# Antibody Fv variants against a Roseivirga DUF4382 domain-containing protein

The target was a DUF4382 domain-containing protein from Roseivirga, possibly a single domain of it.

Target sequence: MKKLILSTFALLLVLSCSDEPAPFEAYPQTHDIRFTIEASDKRGSEIDLDIEGDNLDISWRSSSNDNLPLDISYPNTTVAYLTIATINYRDLSEVQVGVPFEPYTIKMTIRVDDEIVESKEVTISESGQVDFVNYSFQ

Starting Fv, numbered sequentially along each chain: VH: EVQLVQSGAEVKKPGESLKISCKGSGYTFTNHWIGWVRQMPGKGLEWMGIIDPSDSDIRYSPSFQGQVTISADKSISTAYLQWSSLKASDTAMYYCARIRYFLREIQFWGQGTLVTVSS VL: DIQMTQSPSSLSASVGDRVTITCRASQSVKFEFNWYQQKPGKAPKLLIYAADNLSSGVPSRFSGSGSGTDFTLTISSLQPEDFATYYCQQTYSYPATFGQGTKVEVK

Predicted starting complex, target first:
């Protein structure tokens, strides 16, 4: 009885200590990455998306100011340890002399394999305001 | 793999012209600004200017405006830094830099080009 | 031009030490602020962007903090490979000026 319990405990400790890979050794990994931006109002914007890491440099930049809502996906993307996915946003609301800036909200969301990994809700309260959200693959 | 490969070291005399190059590979060259940074011997980093290779929009530091010419040839993914008349005070290491479009941090650096200007 | 002033200009430290470097902008740069590391004979390397975001591949012992005018780089437990010169940079306005550098030397 005592010998069997001791052997089982020692085996479990060895397996628990020796079998777990370091985070970087679990990479590279392949994921579906999706970027969305929702807005409370129809506003002009400048948007930049990045997925950057070892042997990966995906970049998308808006070509006009009519980009909302945004929904862009990168399926089957192979990422290294500490790869970073980023949404960058700049307000390009029309400026009218004598008209105060009307605040609005945006929600920037990064999904990996259909799971939300980062989400940021921001009030845009001044012309040209910049914000971003990012996720690091760890 | 993103790479910025700069032209080799240069030894020049005052008054000579020089054009050094920075070739980008492993990414879409026109999606990122290219910058130039000077580092004089034993000194810190100095921001010289940037170019958007897509449309050749250029921004110089006031300290370098009229002293150098920044250009790019997007057909060969190459940016350039050029002097029409070198001075001894131009002796320095020159780095090209790939700049994130939005927040403008330098993500990648070239290996540097050492320029030596002496009589 | 926005002037960036680093403190200290140099420091001596041992492996395992907590190292803190500060940088002050002459006017607000909001969060558009970066840290770089440079080893002798090498190009600089981005460590921190947007004040407190680790660049790809940078280990978690590095951290950044601050906003506006006062920024801090912290190395929680100095490693042998961390002996280098560190530069701050603002990118809020052109020219995107650097600090003068802080040299971290072995004690």
């Amino acid at each position: 009885m005592k010998k069997l319990i001791l052997s089982t405990f020692a085996l479990l400790l060895v397996l628990s200590c020796s079998d777990e890979p370091a985070p970087f050794e679990a990479y590279p990994q392949t994921h579906d990455i999706r970027f969305t931006i929702e807005a409370s109002d129809k506003r002009g914007s400048e948007i930049d998306l990045d997925i950057e890491g070892d042997n990966l440099d995906i970049s998308w930049r808006s070509s006009s100011n009519d980009n909302l809502p945004l929904d862009i996906s990168y399926p089957n993307t192979t990422v290294a340890y500490l790869t970073i996915a980023t949404i960058n946003y700049r307000d390009l609301s029309e400026v009218q002399v004598g008209v105060p800036f009307e605040p609005y909200t945006i929600k920037m969301t990064i999904r990996v394999d259909d799971e939300i990994v980062e989400s940021k809700e921001v009030t845009i309260s001044e012309s040209g305001q910049v914000d971003f959200v990012n996720y690091s693959f760890q | 793999e993103v790479q910025l490969v700069q032209s080799g070291a240069e030894v020049k005399k005052p008054g000579e012209s020089l054009k050094i190059s920075c070739k980008g590979s492993g990414y879409t060259f026109t999606n990122h600004w290219i910058g130039w940074v000077r580092q004089m011997p034993g000194k810190g980093l100095e921001w010289m200017g940037i170019i958007d290779p897509s449309d050749s929009d250029i921004r110089y530091s006031p300290s370098f405006q009229g002293q150098v010419t920044i250009s790019a040839d997007k057909s060969i993914s190459t940016a350039y830094l050029q002097w029409s008349s070198l001075k001894a005070s131009d002796t320095a290491m020159y780095y090209c830099a790939r700049i994130r479009y939005f927040l403008r941090e330098i993500q990648f650096w070239g290996q540097g080009t050492l320029v030596t200007v002496s009589s | 031009d926005i002037q960036m002033t680093q403190s200290p200009s140099s420091l001596s430290a041992s492996v395992g030490d907590r190292v803190t470097i500060t940088c002050r902008a002459s006017q607000s740069v909001k969060f558009e602020f970066n840290w770089y590391q440079q080893k002798p004979g090498k190009a600089p390397k981005l460590l921190i962007y947007a004040a407190d975001n680790l660049s790809s591949g940078v280990p978690s012992r590095f951290s950044g903090s601050g906003s506006g005018t006062d920024f801090t780089l912290t190395i929680s437990s100095l490693q042998p490979e961390d002996f280098a010169t560190y530069y701050c940079q603002q990118t809020y306005s052109y020219p995107a000026t650097f600090g003068q550098g802080t040299k971290v030397e072995v004690k």

All structures and changes in binding described here were computed, and none was measured.

## 1. VH Arg100, Phe102 and Arg104

The first variant carried three CDR-H3 swaps: glutamine in place of VH Arg100, tryptophan in place of Phe102 and leucine in place of Arg104. Arg100 had formed salt bridges with target Asp50 and Glu52. Phe102 had rested on target Glu46, Asp48, Asn88, Tyr89 and Arg90, and Arg104 had sat near the like charge of Arg90.

Predicted binding was essentially unchanged, and the starting Fv remained the working design. In a shifted pose, tryptophan covered the same patch, while glutamine and leucine made no lasting contact. Relief of repulsion may have offset the lost salt bridges.

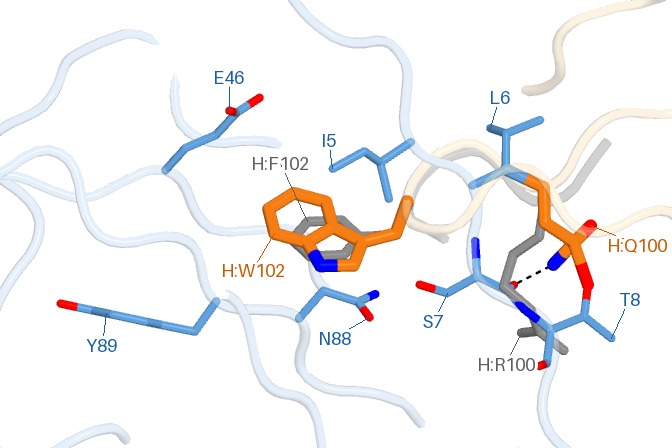
Tryptophan in place of VH Phe102 and glutamine in place of Arg100 near target Glu46, Asn88 and Tyr89, with old side chains gray (overlaid on the new pose), new ones orange and target residues blue. Each close-up shows one of several predicted models, with close polar atoms joined by dashes; only those that persist from model to model count as bonds in the text.

## 2. VH His32

Threonine was put in place of VH His32, a CDR-H1 residue that had grazed target Asp57 and Ser59.

The modelled interface was about as good as before, and the swap was not kept. Threonine only brushed target Arg61. VH Asp52 gained a salt bridge to that arginine while VH Arg98 lost its own to target Glu52, so gains and losses may have balanced.

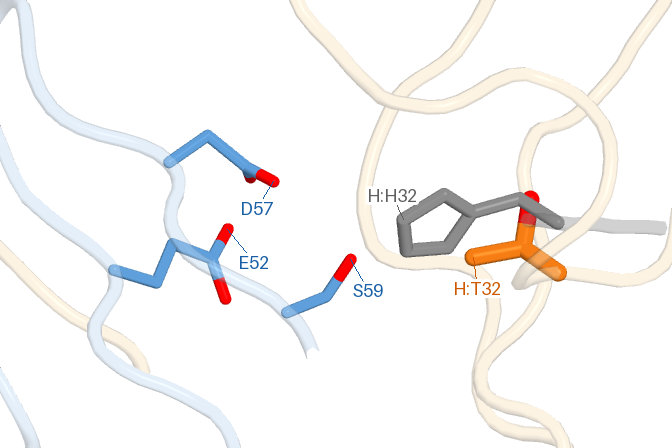
Threonine in place of VH His32, with target Glu52, Asp57 and Ser59.

## 3. VL Ser55

This variant had glutamine in place of VL Ser55, which lay in CDR-L2 in faint contact with target Ile84.

No appreciable change in binding was predicted, and serine stayed. Glutamine found no steady partner, suggesting that this peripheral position contributed little.

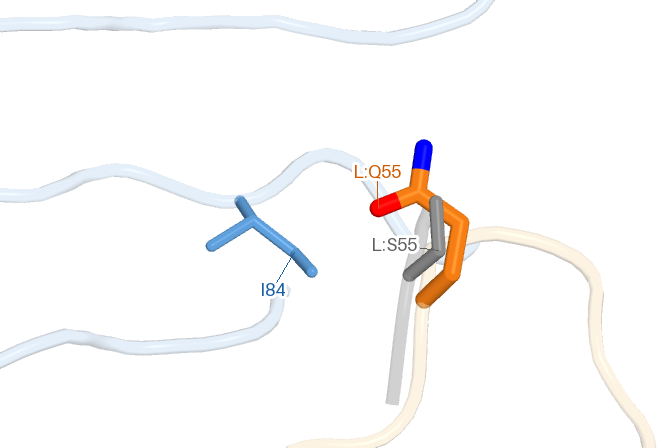
Glutamine in place of VL Ser55, with target Ile84.

## 4. VL Phe31

Isoleucine was introduced in place of VL Phe31 in CDR-L1. The aromatic ring had lain against target Val130 and Phe132.

The swap was predicted to boost binding greatly, and this variant became the working design. Isoleucine retained only the Val130 contact. The pose shifted, bringing VH Thr28 and Asn31 into hydrogen bonds with target Asp57. A smaller hydrophobic side chain may have let the whole Fv settle more comfortably against the target's strands.

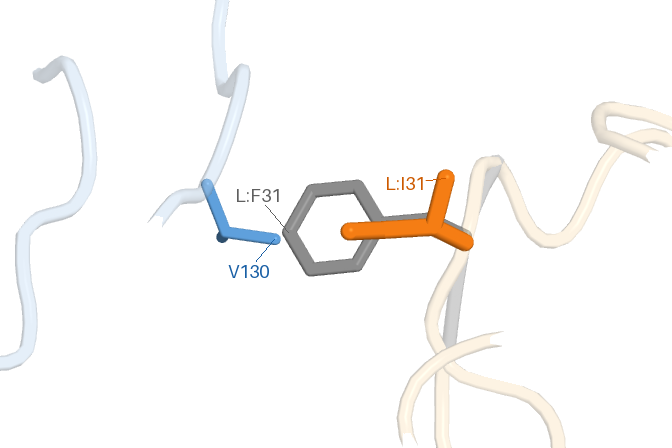
Isoleucine in place of VL Phe31 beside target Val130, with the old binder overlaid on the new pose.

## 5. VH Tyr101

The next swap was isoleucine in place of VH Tyr101, a CDR-H3 residue that had leaned on target Asp48 and Arg61.

The modelled interface deteriorated sharply, so tyrosine was retained. The variant could not be placed reliably on the target, leaving no contacts to interpret. With the rest of the loop unchanged, isoleucine apparently could not stand in for tyrosine.

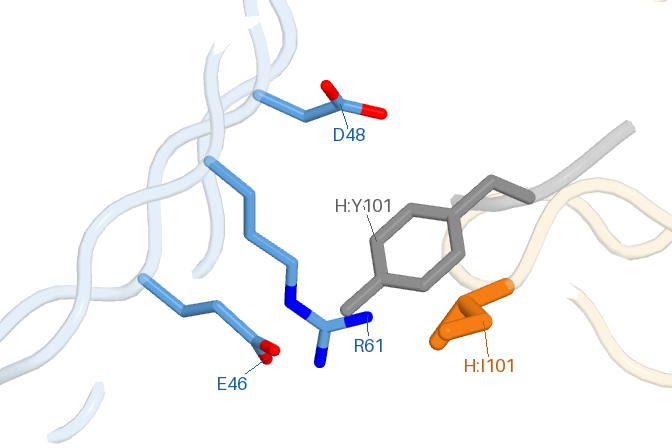
Isoleucine in place of VH Tyr101, with target Glu46, Asp48 and Arg61.

## 6. VH Trp33

Tyrosine was tested in place of VH Trp33, which had made no sustained target contact from its position in CDR-H1.

Predicted binding fell steeply, and the variant was set aside. Tyrosine did not engage the target either, but the pose moved and the hydrogen bonds from VH Thr28 and Asn31 to target Asp57 seen in variant 4 were lost. Tryptophan may have supported the neighbouring loops, an effect that direct contacts would not reveal.

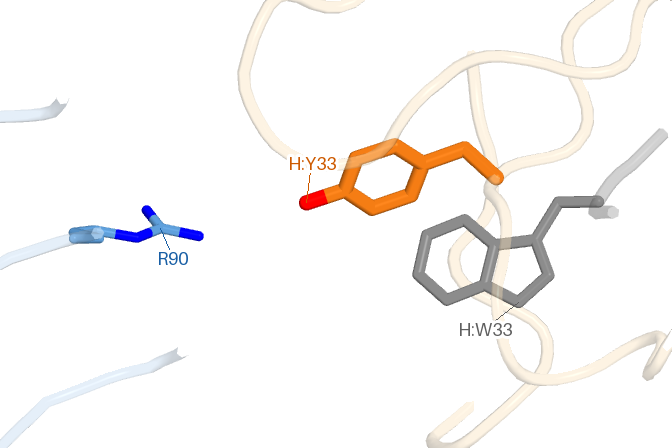
Tyrosine in place of VH Trp33, with target Arg90.

## 7. VH Asn31, Tyr101 and Leu103

This variant combined alanine in place of VH Asn31, lysine in place of Tyr101 and phenylalanine in place of Leu103. Asn31, in CDR-H1, had hydrogen-bonded to target Asp57 and, through its backbone, to Arg61. Tyr101 had touched target Asp48 and Arg61, and Leu103 had covered target Val130 and Phe132.

Together the swaps were predicted to diminish binding greatly, and none was kept. In the altered pose, alanine and lysine had no stable partners, and phenylalanine met target Asn88 and Val130 but not Phe132. Lost hydrogen bonding and packing probably both contributed, although the swaps could not be judged separately.

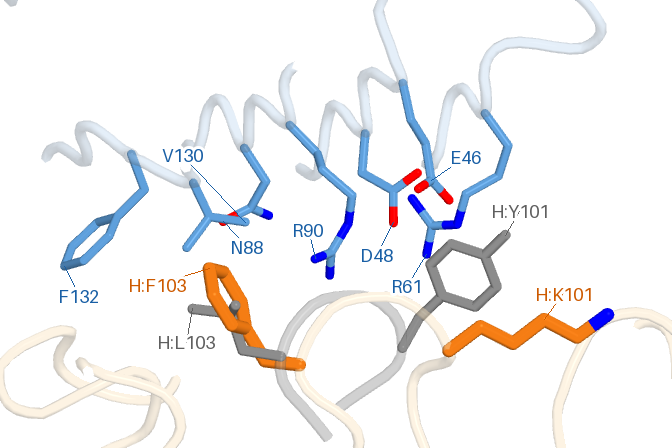
Phenylalanine in place of VH Leu103 and lysine in place of Tyr101, with target Asp48, Arg61, Asn88, Val130 and Phe132.

## 8. VH Asn31, Arg100 and Phe102

Arginine in place of VH Asn31 was combined with tryptophan in place of Arg100 and threonine in place of Phe102. Asn31 had bonded to target Asp57 and Arg61, and Arg100 had paired with target Asp50. Phe102 had spanned target Glu46, Asp48, Asn88, Tyr89, Arg90 and Val130.

The modelled interface deteriorated severely, and the working design stood. No dependable binding arrangement emerged. Added bulk at VH 31 and 100 or a more polar residue at 102 could have been responsible.

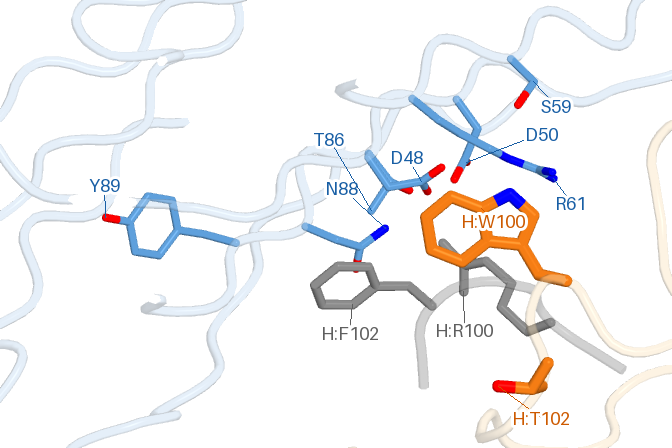
Threonine in place of VH Phe102 and tryptophan in place of Arg100, overlaid on the earlier pose, with target Asp48, Asp50, Asn88 and Tyr89.

## 9. VL Ala50

Leucine was put in place of VL Ala50, whose methyl group in CDR-L2 had met target Phe132.

A large loss of binding was predicted, and alanine stayed. The position of the Fv on the target became uncertain. Alanine probably fitted a tight space against the ring that could not accommodate leucine.

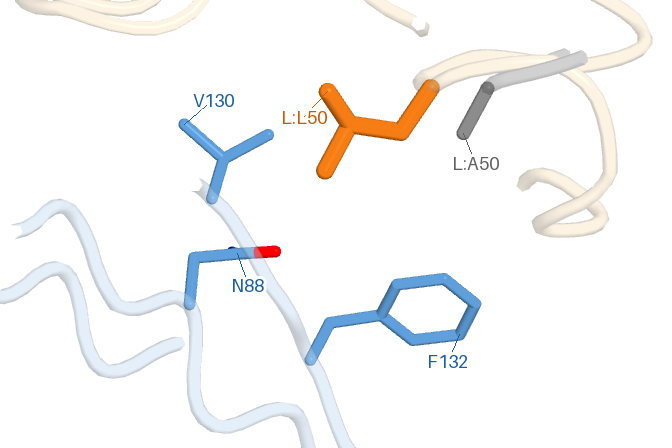
Leucine in place of VL Ala50, with target Asn88, Val130 and Phe132.

## 10. VH Tyr101

Phenylalanine in place of VH Tyr101 removed only the hydroxyl from the side chain lying against target Asp48 and Arg61.

This swap was predicted to diminish binding markedly and was dropped. The complex could not be modelled with confidence. The hydroxyl may have suited these charged surroundings in this version of the loop. It had bonded to target Glu46 in the starting Fv but not in the working design, so the contacts did not fully explain the result.

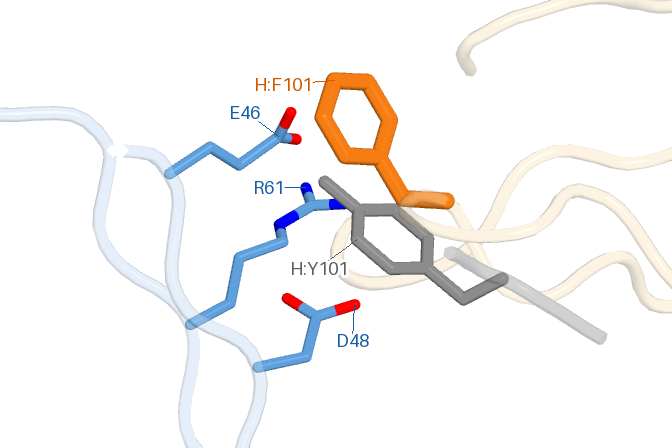
Phenylalanine in place of VH Tyr101, with target Glu46, Asp48 and Arg61.

## 11. VH Arg98

Alanine was introduced in place of VH Arg98, which had formed a salt bridge with target Glu52 from the base of CDR-H3.

The modelled interface deteriorated greatly, so arginine was kept. Alanine was out of contact, and although VH Arg100 took over Glu52, VH Asn31, His32 and Tyr101 all lost interactions. Because variant 2 had lost the same salt bridge without harm, Arg98 may also have helped to position the loops.

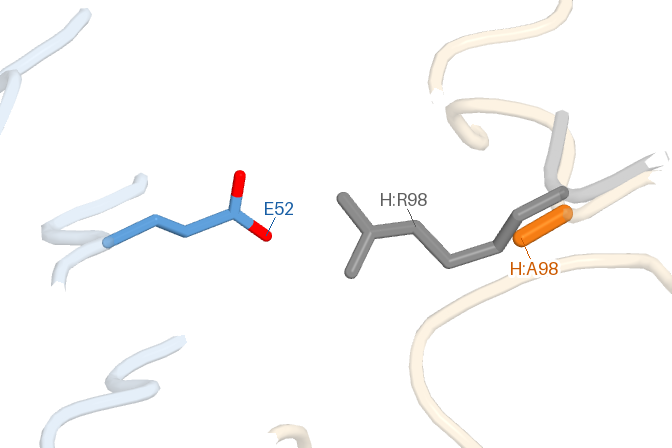
Alanine in place of VH Arg98, with target Glu52.

## 12. VH Ile58, Tyr101 and Phe102

This variant had threonine in place of VH Ile58, isoleucine in place of Tyr101 and valine in place of Phe102. Ile58, in CDR-H2, had made no steady target contact. Tyr101 had rested on target Asp48 and Arg61, and Phe102 on the patch around target Asn88, Tyr89 and Arg90.

The modelled interface improved, and all three swaps entered the working design. Thr58 remained out of contact. With the pose shifted, Ile101 touched target Glu46, Asp48 and Arg61, while Val102 reached target Ile47 and formed backbone hydrogen bonds with Asp48 and Arg90.

Compact β-branched residues favor an extended backbone and may have let the loop lie closer to the target's strands. Ile101 alone had been unfavorable in variant 5, so its effect evidently depended on one or both accompanying swaps.

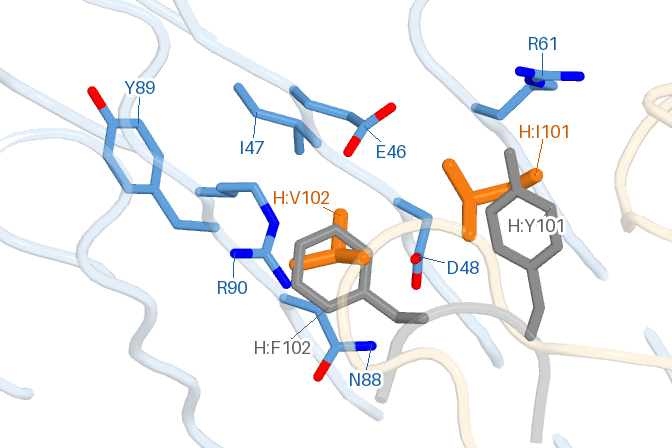
Valine in place of VH Phe102 and isoleucine in place of Tyr101, with target Glu46, Ile47, Asp48, Arg61 and Arg90.

## 13. VH Arg100

Proline was tested in place of VH Arg100, which had contacted target Asp48 and formed salt bridges with Asp50 and Glu52.

The swap was predicted to boost binding and was carried forward. Proline only skimmed Asp48, but VH Ile101 gained a backbone hydrogen bond to it. VH Arg104 now paired with target Glu46, and VH Phe108 met target Glu52. Proline may have held CDR-H3 in a shape worth more than the salt bridges it gave up.

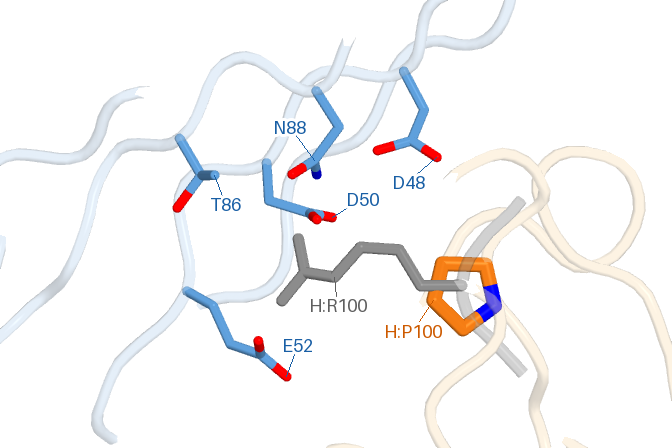
Proline in place of VH Arg100, with target Asp48, Asp50 and Glu52.

## 14. VH Asn31

Leucine was put in place of VH Asn31, which by now hydrogen-bonded to the side chain and backbone of target Ser59 and lay against Arg61.

Predicted binding dropped sharply, and asparagine was retained. Leucine made no lasting contact, and as the pose shifted, VH Tyr27, Ile101 and Leu103 each lost some packing. Leucine is similar in size but lacks the amide that probably anchored CDR-H1. Variants 7 and 8 were consistent with this.

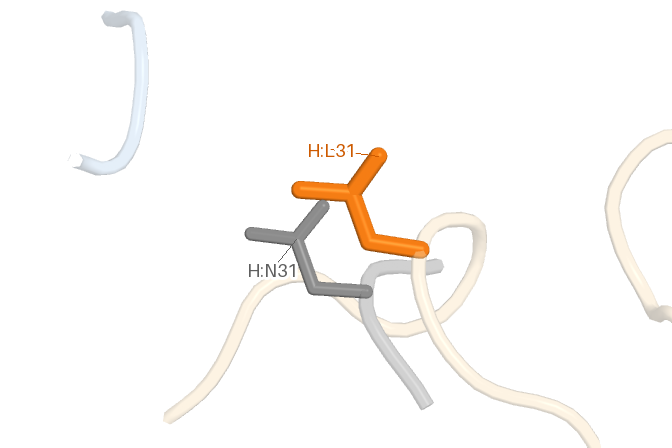
Leucine in place of VH Asn31, with the old binder overlaid on the new pose.

## 15. VH Thr28

Asparagine was tried in place of VH Thr28, a CDR-H1 residue in marginal contact with target Ser59.

The modelled interface held roughly steady, and the swap was not adopted. Asparagine had no consistent partner, suggesting that little depended on this side chain in the current pose.

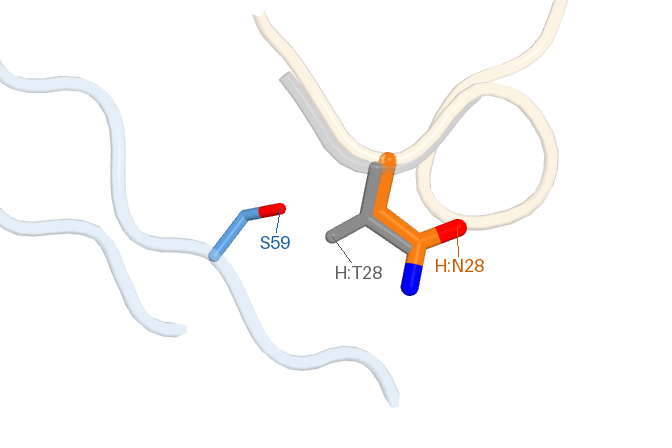
Asparagine in place of VH Thr28, with target Ser59.

## The final design and what the predictions favored

Variant 13 was the best design overall. It carried VL Ile31 and VH Thr58, Pro100, Ile101 and Val102, had a confidently modelled interface, and was predicted to bind far better than the starting Fv.

Final sequence: VH: EVQLVQSGAEVKKPGESLKISCKGSGYTFTNHWIGWVRQMPGKGLEWMGIIDPSDSDTRYSPSFQGQVTISADKSISTAYLQWSSLKASDTAMYYCARIPIVLREIQFWGQGTLVTVSS VL: DIQMTQSPSSLSASVGDRVTITCRASQSVKIEFNWYQQKPGKAPKLLIYAADNLSSGVPSRFSGSGSGTDFTLTISSLQPEDFATYYCQQTYSYPATFGQGTKVEVK

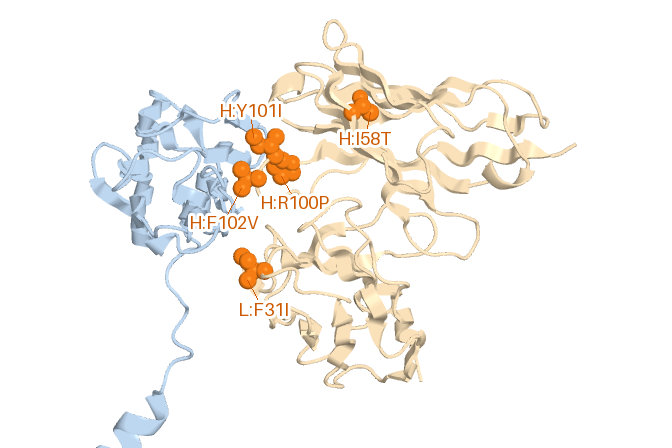
The final complex, with the target pale blue, the binder pale orange and side chains that differ from the start as orange spheres.

Although the target's strands are rich in acidic residues, the predictions favored a close-fitting CDR-H3 over simply having more salt bridges. Proline suited VH 100, and isoleucine and valine together at VH 101 and 102 accompanied backbone hydrogen bonds to target Asp48 and Arg90. Beside this core, the models favored arginine at VH 98, facing target Glu52 and Asp57, and a hydrogen-bonding asparagine at VH 31, facing target Ser59.

The hydrophobic patch at target Val130 and Phe132 was best met by modest nonpolar side chains: isoleucine at VL 31, alanine at VL 50 and the original leucine at VH 103. VH 28, VH 32 and VL 55 tolerated the swaps tried. The predictions argued against extra bulk at VL 50, removing the VH Asn31 amide or the Arg98 side chain, changing VH Tyr101 on its own, and treating VH Trp33 as dispensable because it did not touch the target.